The starting design was a nanobody against a cyclophilin TM1367-like domain-containing protein, whose sequence here may represent a single domain.

Target sequence: MGTLVLIFESVGEVEVELSGKNPKTVEAIIRATPFESRVNLWGDEIYFRTPVKVPQEVGEEVVELGAVAYWPPGDALCVFFGPTPVSRPGEIRPASPVNVIGRVKGDLERLRKVKQGERVRVEYRP

Starting nanobody: QVQLQESGGGLVQAGGSLRLSCAASGSTSGIFLMGWYRQAPGKEREFVATIEITGHRLYADSVKGRFTISRDNAKNTVYLQMNSLKPEDTAVYYCAVHLWFLSGGSTENTYWGQGTQVTVSS

Predicted structure:
């Protein structure tokens, strides 16, 4: 399985290790690459629209640090690098269930430099 | 921009009930999440309840079963029905809304109310 790469204006390339969870969602995301979007922030979550429209698959209400997931209500990809405004202590909680597709490889702290409204490009590298 | 006005706070005895309201005005068409947070003296602000535009609701463990969040889409208003109140629920309650995707490179997609005091006496 190849690598999904998120390319942010502010910090450059962020690699995502894809997982075997939610395989229909992963396939749909890969098939839509490359695409561009604009960053939105919500607590320690980056999210942005995609051209992908798929329903909830497995769906998780709580995610691990560094999770990358698809959020069906907004047709969005999400990157979780810390708590959201609705997280309980010690957890990372999306606003509603997400289809986890992978995890960020490497240092998460640089994601804190990503700015509201900046461009992001999503690529797949076999 | 979005303006939020909370109301319904006050003093109540333990076991009692209050209903908080938060009316959103201004550029409200992009709101996807409305909710309540609270801050007690000496503590950090904590999540209480949220309602997503899809109807999905979340509650903090400490209030589940006692508090009910609802919304009136026509009035852009969110409500928090607080039953079986405990002294531990004493806090300033803040309404907050979060917008989907702001156009034009907006710098803000979360807006907060001024807060309303809830005091639960023993």
């Amino acid at each position: 399985m190849g690598t999904l790469v998120l390319i942010f204006e502010s910090v450059g390339e962020v690699e995502v290790e894809l997982s075997g969870k939610n395989p229909k969602t992963v396939e749909a995301i890969i098939r839509a690459t490359p695409f561009e979007s604009r960053v939105n922030l919500w607590g320690d979550e980056i999210y942005f629209r995609t051209p992908v429209k798929v329903p909830q698959e497995v769906g998780e209400e709580v995610v691990e640090l560094g999770a990358v997931a698809y959020w069906p209500p907004g047709d969005a990809l999400c990157v979780f690098f810390g708590p959201t405004p609705v997280s309980r202590p010690g957890e990372i909680r999306p606003a509603s269930p997400v289809n986890v597709i992978g995890r960020v490889k490497g240092d998460l702290e640089r994601l804190r430099k990503v700015k509201q409204g900046e461009r992001v490009r999503v690529e797949y590298r076999p | 921009q979005v303006q939020l006005q909370e109301s319904g706070g006050g003093l109540v005895q333990a076991g009692g009930s209050l209903r908080l309201s938060c009316a959103a005005s201004g550029s409200t068409s992009g709101i996807f999440l409305m909710g309540w947070y609270r801050q007690a003296p000496g503590k950090e602000r904590e999540f209480v309840a949220t309602i997503e535009i899809t109807g999905h609701r979340l509650y903090a463990d400490s209030v589940k079963g006692r508090f009910t969040i609802s919304r009136d889409n026509a009035k852009n208003t969110v409500y928090l029905q607080m039953n079986s109140l405990k002294p531990e629920d004493t806090a300033v309650y803040y309404c907050a809304v979060h917008l989907w995707f702001l156009s034009g490179g907006s710098t803000e997609n979360t807006y907060w109310g001024q807060g309303t005091q809830v005091t639960v006496s023993s």

Numbering is sequential along each chain and follows no antibody scheme. All structures and binding changes were computational predictions, not measurements.

The binder's CDR3 lay against the target's strands, with H98 on W42, W100 on W71 and G74, and F101 on F48 and R49. In CDR1, F32 touched target W71 and L33 rested on W42 and A95. CDR2 covered loop residues including P73 and R93 to P97, while framework D61 formed a salt bridge with target R88.

## Candidate 1: L33→R

With L33→R in CDR1, computed binding went down sharply from the starting design. The leucine had packed against target W42 and A95, and the mutant could not be docked reliably. A long, charged side chain probably suited this nonpolar spot poorly.

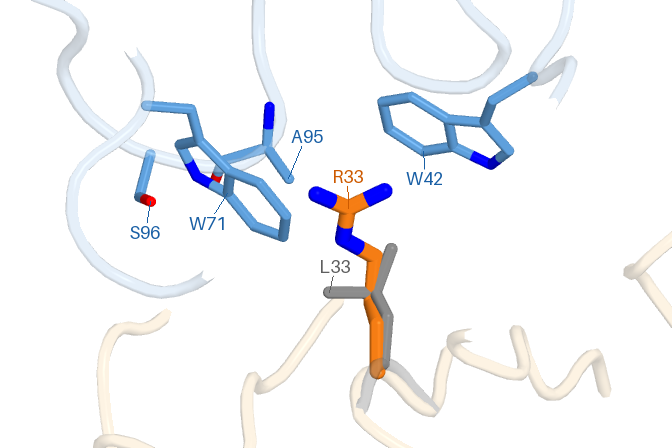
L33→R overlaid on the earlier pose near target W42 and A95, with the old side chain gray, the new one orange and target residues blue. Here and below, any dashes link polar atoms that lie close in one sampled model; the text counts only contacts that most of the models share.

## Candidate 2: L33→V/H98→K/L102→R

L33→V/H98→K/L102→R scored far below the starting design. It shortened CDR1 residue 33 and added positive charges to CDR3, where H98 had packed on target W42 and hydrogen-bonded to Y47, and L102 had grazed N40. No dependable pose emerged, and the mutations' effects could not be separated.

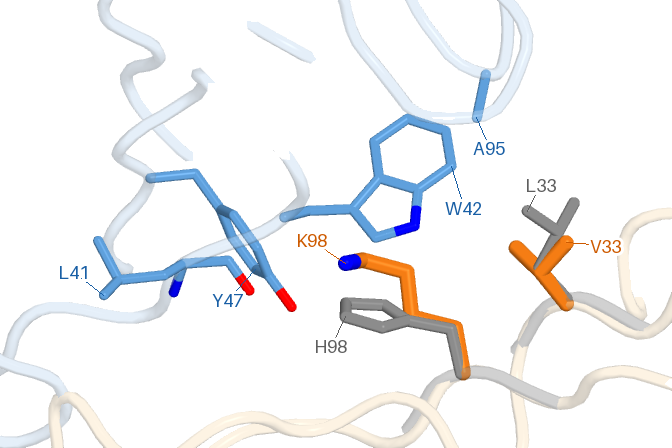
H98→K and L33→V overlaid on the earlier pose beside target W42, Y47 and A95.

## Candidate 3: F101→L

F101→L in CDR3 was predicted to bind more tightly and became the running best. The phenylalanine had lain on target F48 and R49. Leucine instead packed against N40 and Q116, and its backbone hydrogen-bonded to N40. The smaller side chain may have let the loop settle more comfortably along this strand.

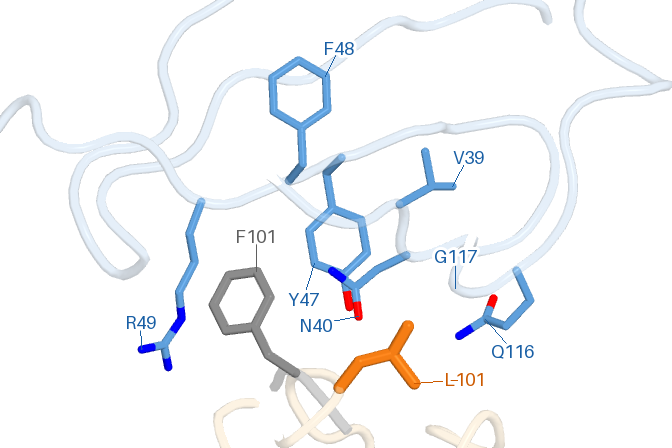
F101→L among target N40, F48, R49 and Q116.

## Candidate 4: L58→Q

Computed binding held steady with L58→Q in CDR2, and the mutation was not kept. Leucine had packed on target V86, R93 and A95. Glutamine retained R93 and hydrogen-bonded to the backbone of P94 and A95, apparently trading nonpolar contact for polar contact of similar worth.

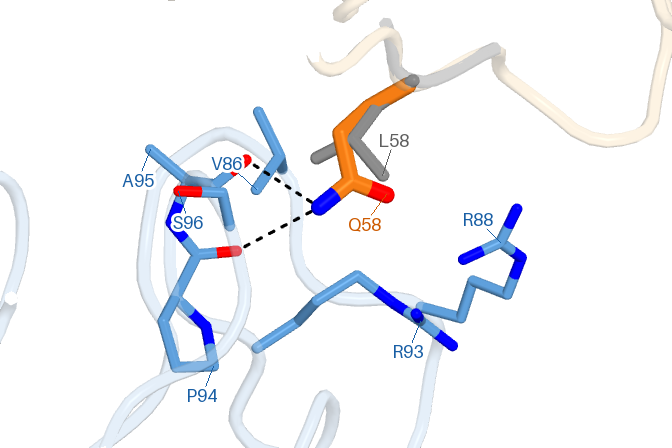
L58→Q near target V86, R93, P94 and A95.

## Candidate 5: L33→I/Y59→W/T107→E

L33→I/Y59→W/T107→E scored level with the running best and was set aside. Isoleucine, as large and nonpolar as leucine, preserved the packing on target W42 and A95. CDR2 residue 59 still bonded to R88 through its backbone, and CDR3 residue 107 still only brushed Q116. Binder L101 lost its packing on N40 and Q116 without an evident net cost.

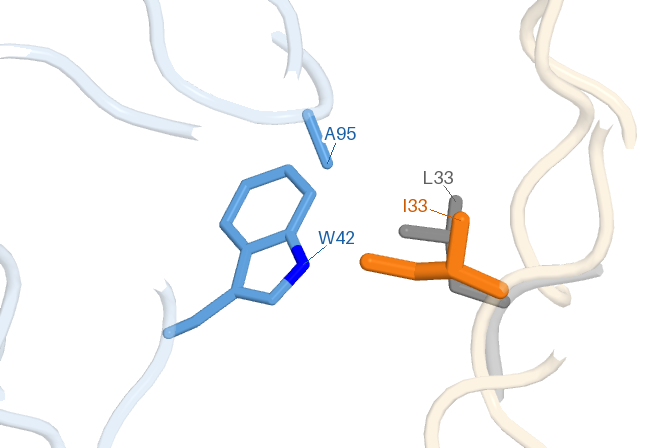
L33→I against target W42 and A95.

## Candidate 6: F32→L/E52→R/L99→D

F32→L/E52→R/L99→D was predicted to bind much more weakly than the running best. F32 had packed on target Y47 and W71, while CDR2 residue E52 had touched W71 and P73 and hydrogen-bonded to S96. Reversing that charge, or adding one at CDR3 residue 99 beside target Y47, could have been responsible, but the pose was too uncertain to tell.

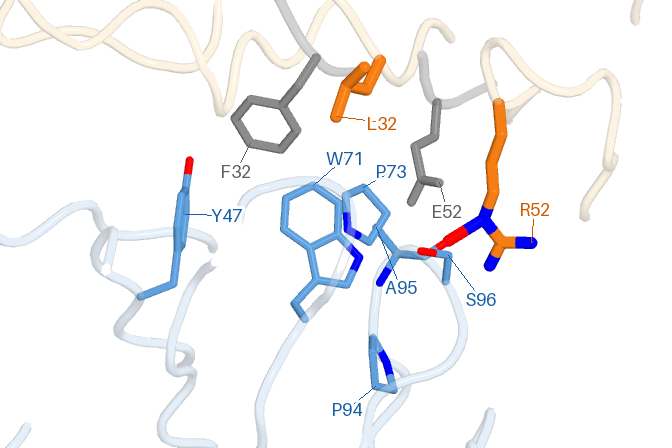
E52→R and F32→L near target Y47, W71, P73 and S96.

## Candidate 7: L33→S

L33→S sent computed binding far below the running best. Serine made no lasting contact where leucine had covered target W42 and A95. Together with the arginine and isoleucine results, this suggested a need for nonpolar bulk of about leucine's size.

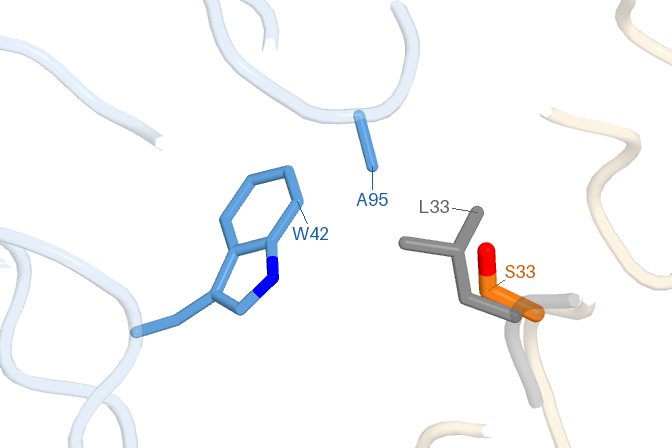
L33→S beside target W42 and A95.

## Candidate 8: W100→N

The CDR3 mutant W100→N scored far below the running best. Tryptophan had spread across target Y47, R49, W71, G74 and A76, and no reliable pose was found for its replacement. A small, neutral amide presumably gave up that broad contact and offered little in return.

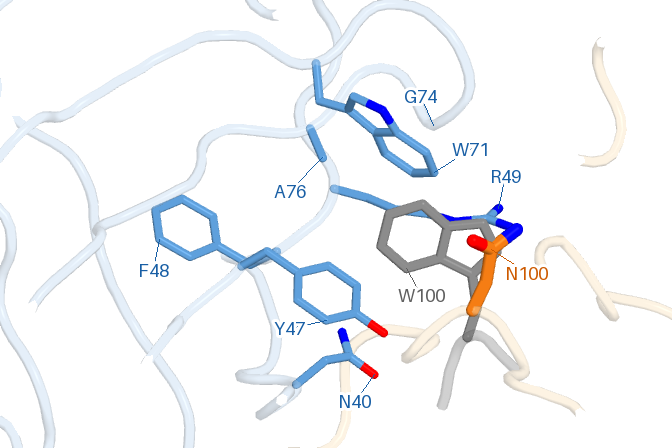
W100→N overlaid on the earlier pose among target Y47, R49, W71 and G74.

## Candidate 9: E52→W/L101→R/N109→L

Computed binding dropped steeply with E52→W/L101→R/N109→L. The mutations removed the side chains that had hydrogen-bonded to target S96 (from E52) and Q116 (from CDR3 residue N109), and put a charge where L101 had packed on N40 and Q116. Crowding by tryptophan was also plausible, but the unresolved pose singled out no cause.

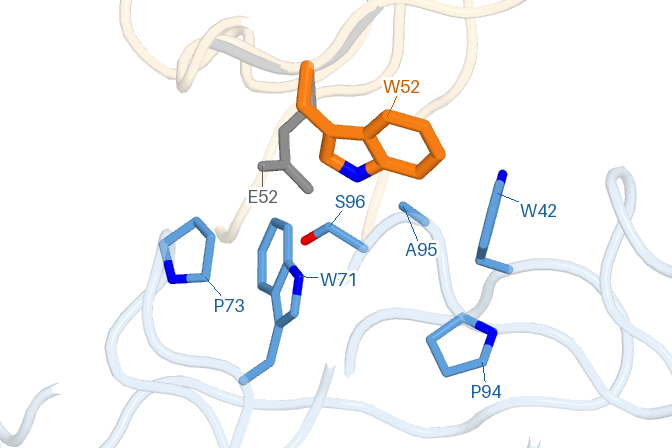
E52→W overlaid on the earlier pose near target W71, P73 and S96.

## Candidate 10: F32→L/T50→F/L101→V

F32→L/T50→F/L101→V left computed binding essentially unchanged and was not retained. L32 still reached target Y47 and W71. In CDR2, F50 packed on W42 and V86, where threonine had only grazed V86. V101 kept the backbone bond to N40 but lost its packing, and binder W100 lost contact with target W71. Gains and losses may have cancelled.

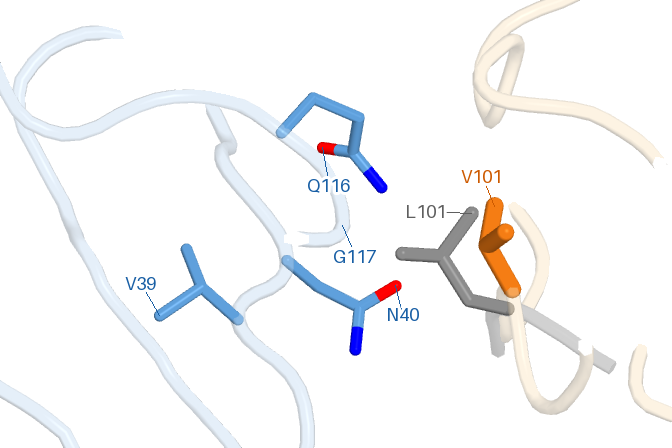
L101→V beside target N40 and Q116.

## Candidate 11: L33→W/H56→Y/L58→F

L33→W/H56→Y/L58→F was predicted to bind far more weakly than the running best, with no trustworthy pose. In CDR2, H56 had rested on target S96 and P97, and L58 on V86, R93 and A95. All three side chains grew, so crowding was possible, especially around A95, which both L33 and L58 had touched.

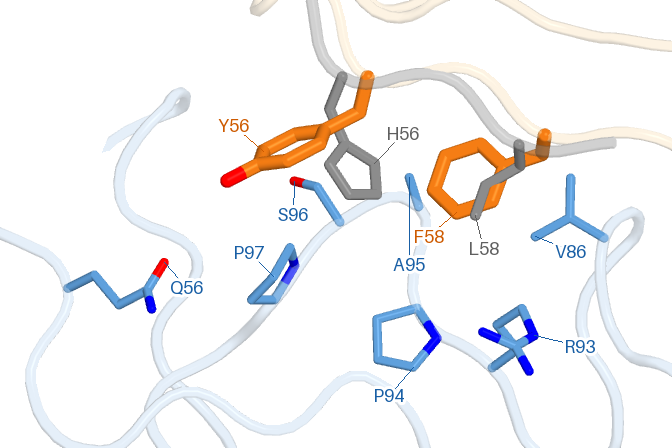
L58→F and H56→Y near target V86, R93, S96 and P97.

## Candidate 12: F32→Q/L33→A/E52→D

For F32→Q/L33→A/E52→D, computed binding went down heavily. The CDR1 mutations removed nonpolar bulk from target Y47, W71, W42 and A95, while aspartate shortened the reach toward S96. The pose was indeterminate, although the serine result made alanine at position 33 a likely contributor.

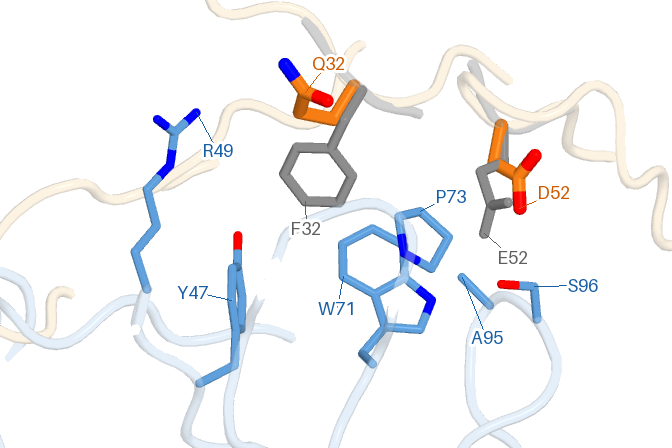
E52→D and F32→Q overlaid on the earlier pose near target Y47, W71 and S96.

## Candidate 13: E52→T/H56→Y/Y59→H

E52→T/H56→Y/Y59→H, all in CDR2, scored above the running best and replaced it. T52 gave up glutamate's contacts, including the bond to target S96, and packed on A95. Y56 kept S96 and P97, added A95 and hydrogen-bonded to target E61, while H59 lost the backbone bond to R88. Closer packing around A95 may have outweighed the losses, though no mutation was isolated.

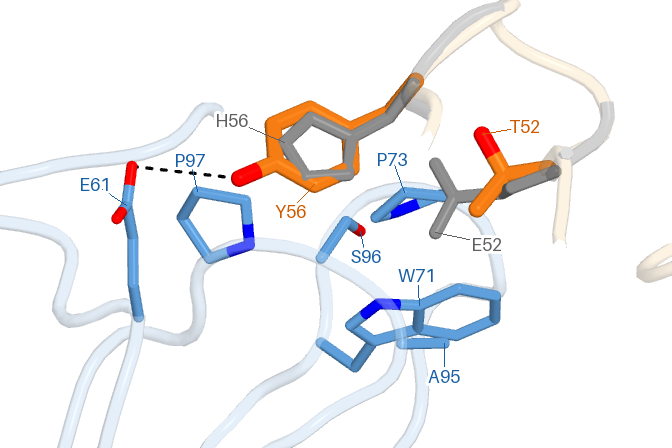
H56→Y and E52→T beside target E61, A95, S96 and P97.

## Candidate 14: F32→L/T54→F/E108→R

F32→L/T54→F/E108→R was predicted to bind about as tightly as the running best and was not adopted. L32 held target W71 but lost Y47, while CDR2 residue 54 extended its packing from P73 to P72. CDR3 residue 108 made no persistent contact with either charge, so the interface changed little.

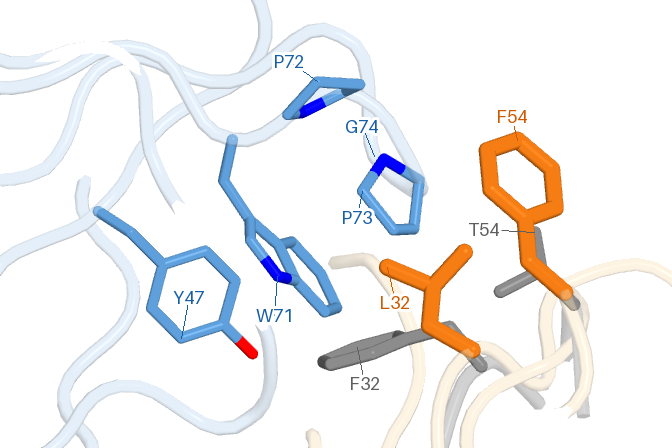
F32→L and T54→F near target Y47, W71, P72 and P73.

## Candidate 15: F32→L/I53→R/W100→D

Computed binding went up with F32→L/I53→R/W100→D, which became the running best. D100 exchanged tryptophan's broad packing for a salt bridge with target R49 and a hydrogen bond to N40. L32 packed on W71 and G74, both previously covered by the tryptophan. In CDR2, R53 hydrogen-bonded to the backbone of P73, which isoleucine had only skimmed, although it approached the like charge of R49.

Aspartate's charge may have supplied the compensation that asparagine lacked. The surrounding residues also differed, however, so it could not be credited alone.

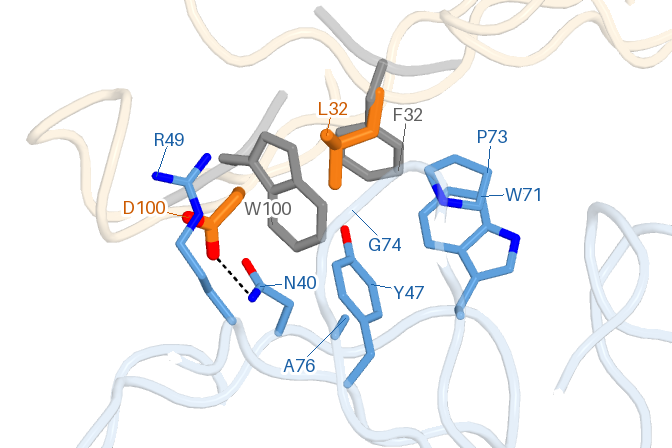
W100→D and F32→L among target N40, R49, W71 and G74.

## Candidate 16: T54→I/Y56→R/L101→A

T54→I/Y56→R/L101→A scored far below the running best. I54 still touched target P73, but R56 kept S96 and lost P97. A101 retained its backbone bond to N40 while losing the packing on R38, N40 and Q116. Binder T52 and L58 also lost target A95, and L102 lost S37. Thinner packing in both CDR2 and CDR3 probably explained the drop.

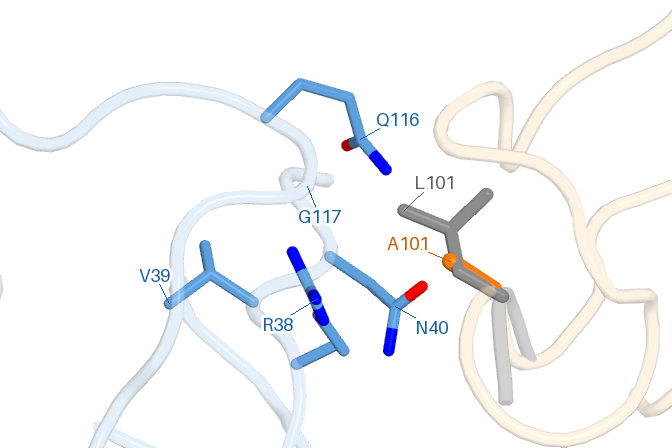
L101→A beside target R38, N40 and Q116.

## The resulting design

Candidate 15 was the overall best. It carried F32→L/E52→T/I53→R/H56→Y/Y59→H/W100→D/F101→L, had a confidently modelled interface and was predicted to bind far more tightly than the starting design.

Final nanobody: QVQLQESGGGLVQAGGSLRLSCAASGSTSGILLMGWYRQAPGKEREFVATITRTGYRLHADSVKGRFTISRDNAKNTVYLQMNSLKPEDTAVYYCAVHLDLLSGGSTENTYWGQGTQVTVSS

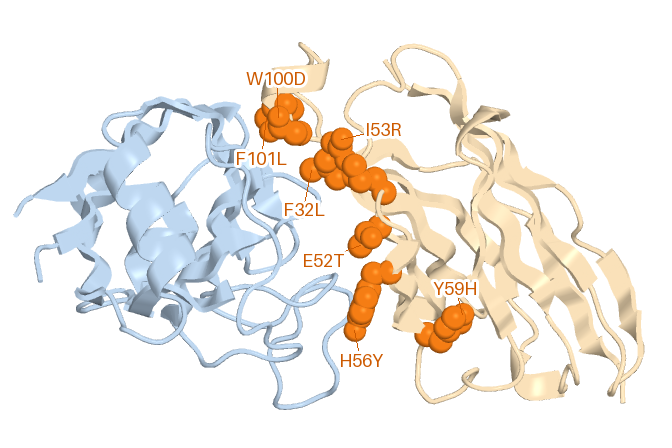
The final complex, with the target pale blue, the binder pale orange and side chains that differ from the start as orange spheres.

The predictions favored a medium-sized aliphatic side chain, leucine or isoleucine, at binder position 33 against target W42 and A95. Leucine at 101, packed on N40 and Q116, was preferred to phenylalanine. Position 100 accepted either a broad tryptophan or, alongside L32 and R53, an aspartate paired with target R49. In CDR2, the favored combination included a small threonine at 52 and an aromatic tyrosine at 56 over target A95 to P97. Position 58 took leucine or glutamine, and framework D61 retained its salt bridge with target R88.

The clearest choices to avoid were arginine or serine at 33 and an uncompensated asparagine at 100. The predictions also disfavored combinations with arginine or tryptophan at 52, or arginine or alanine at 101, although those mutations were never tested alone.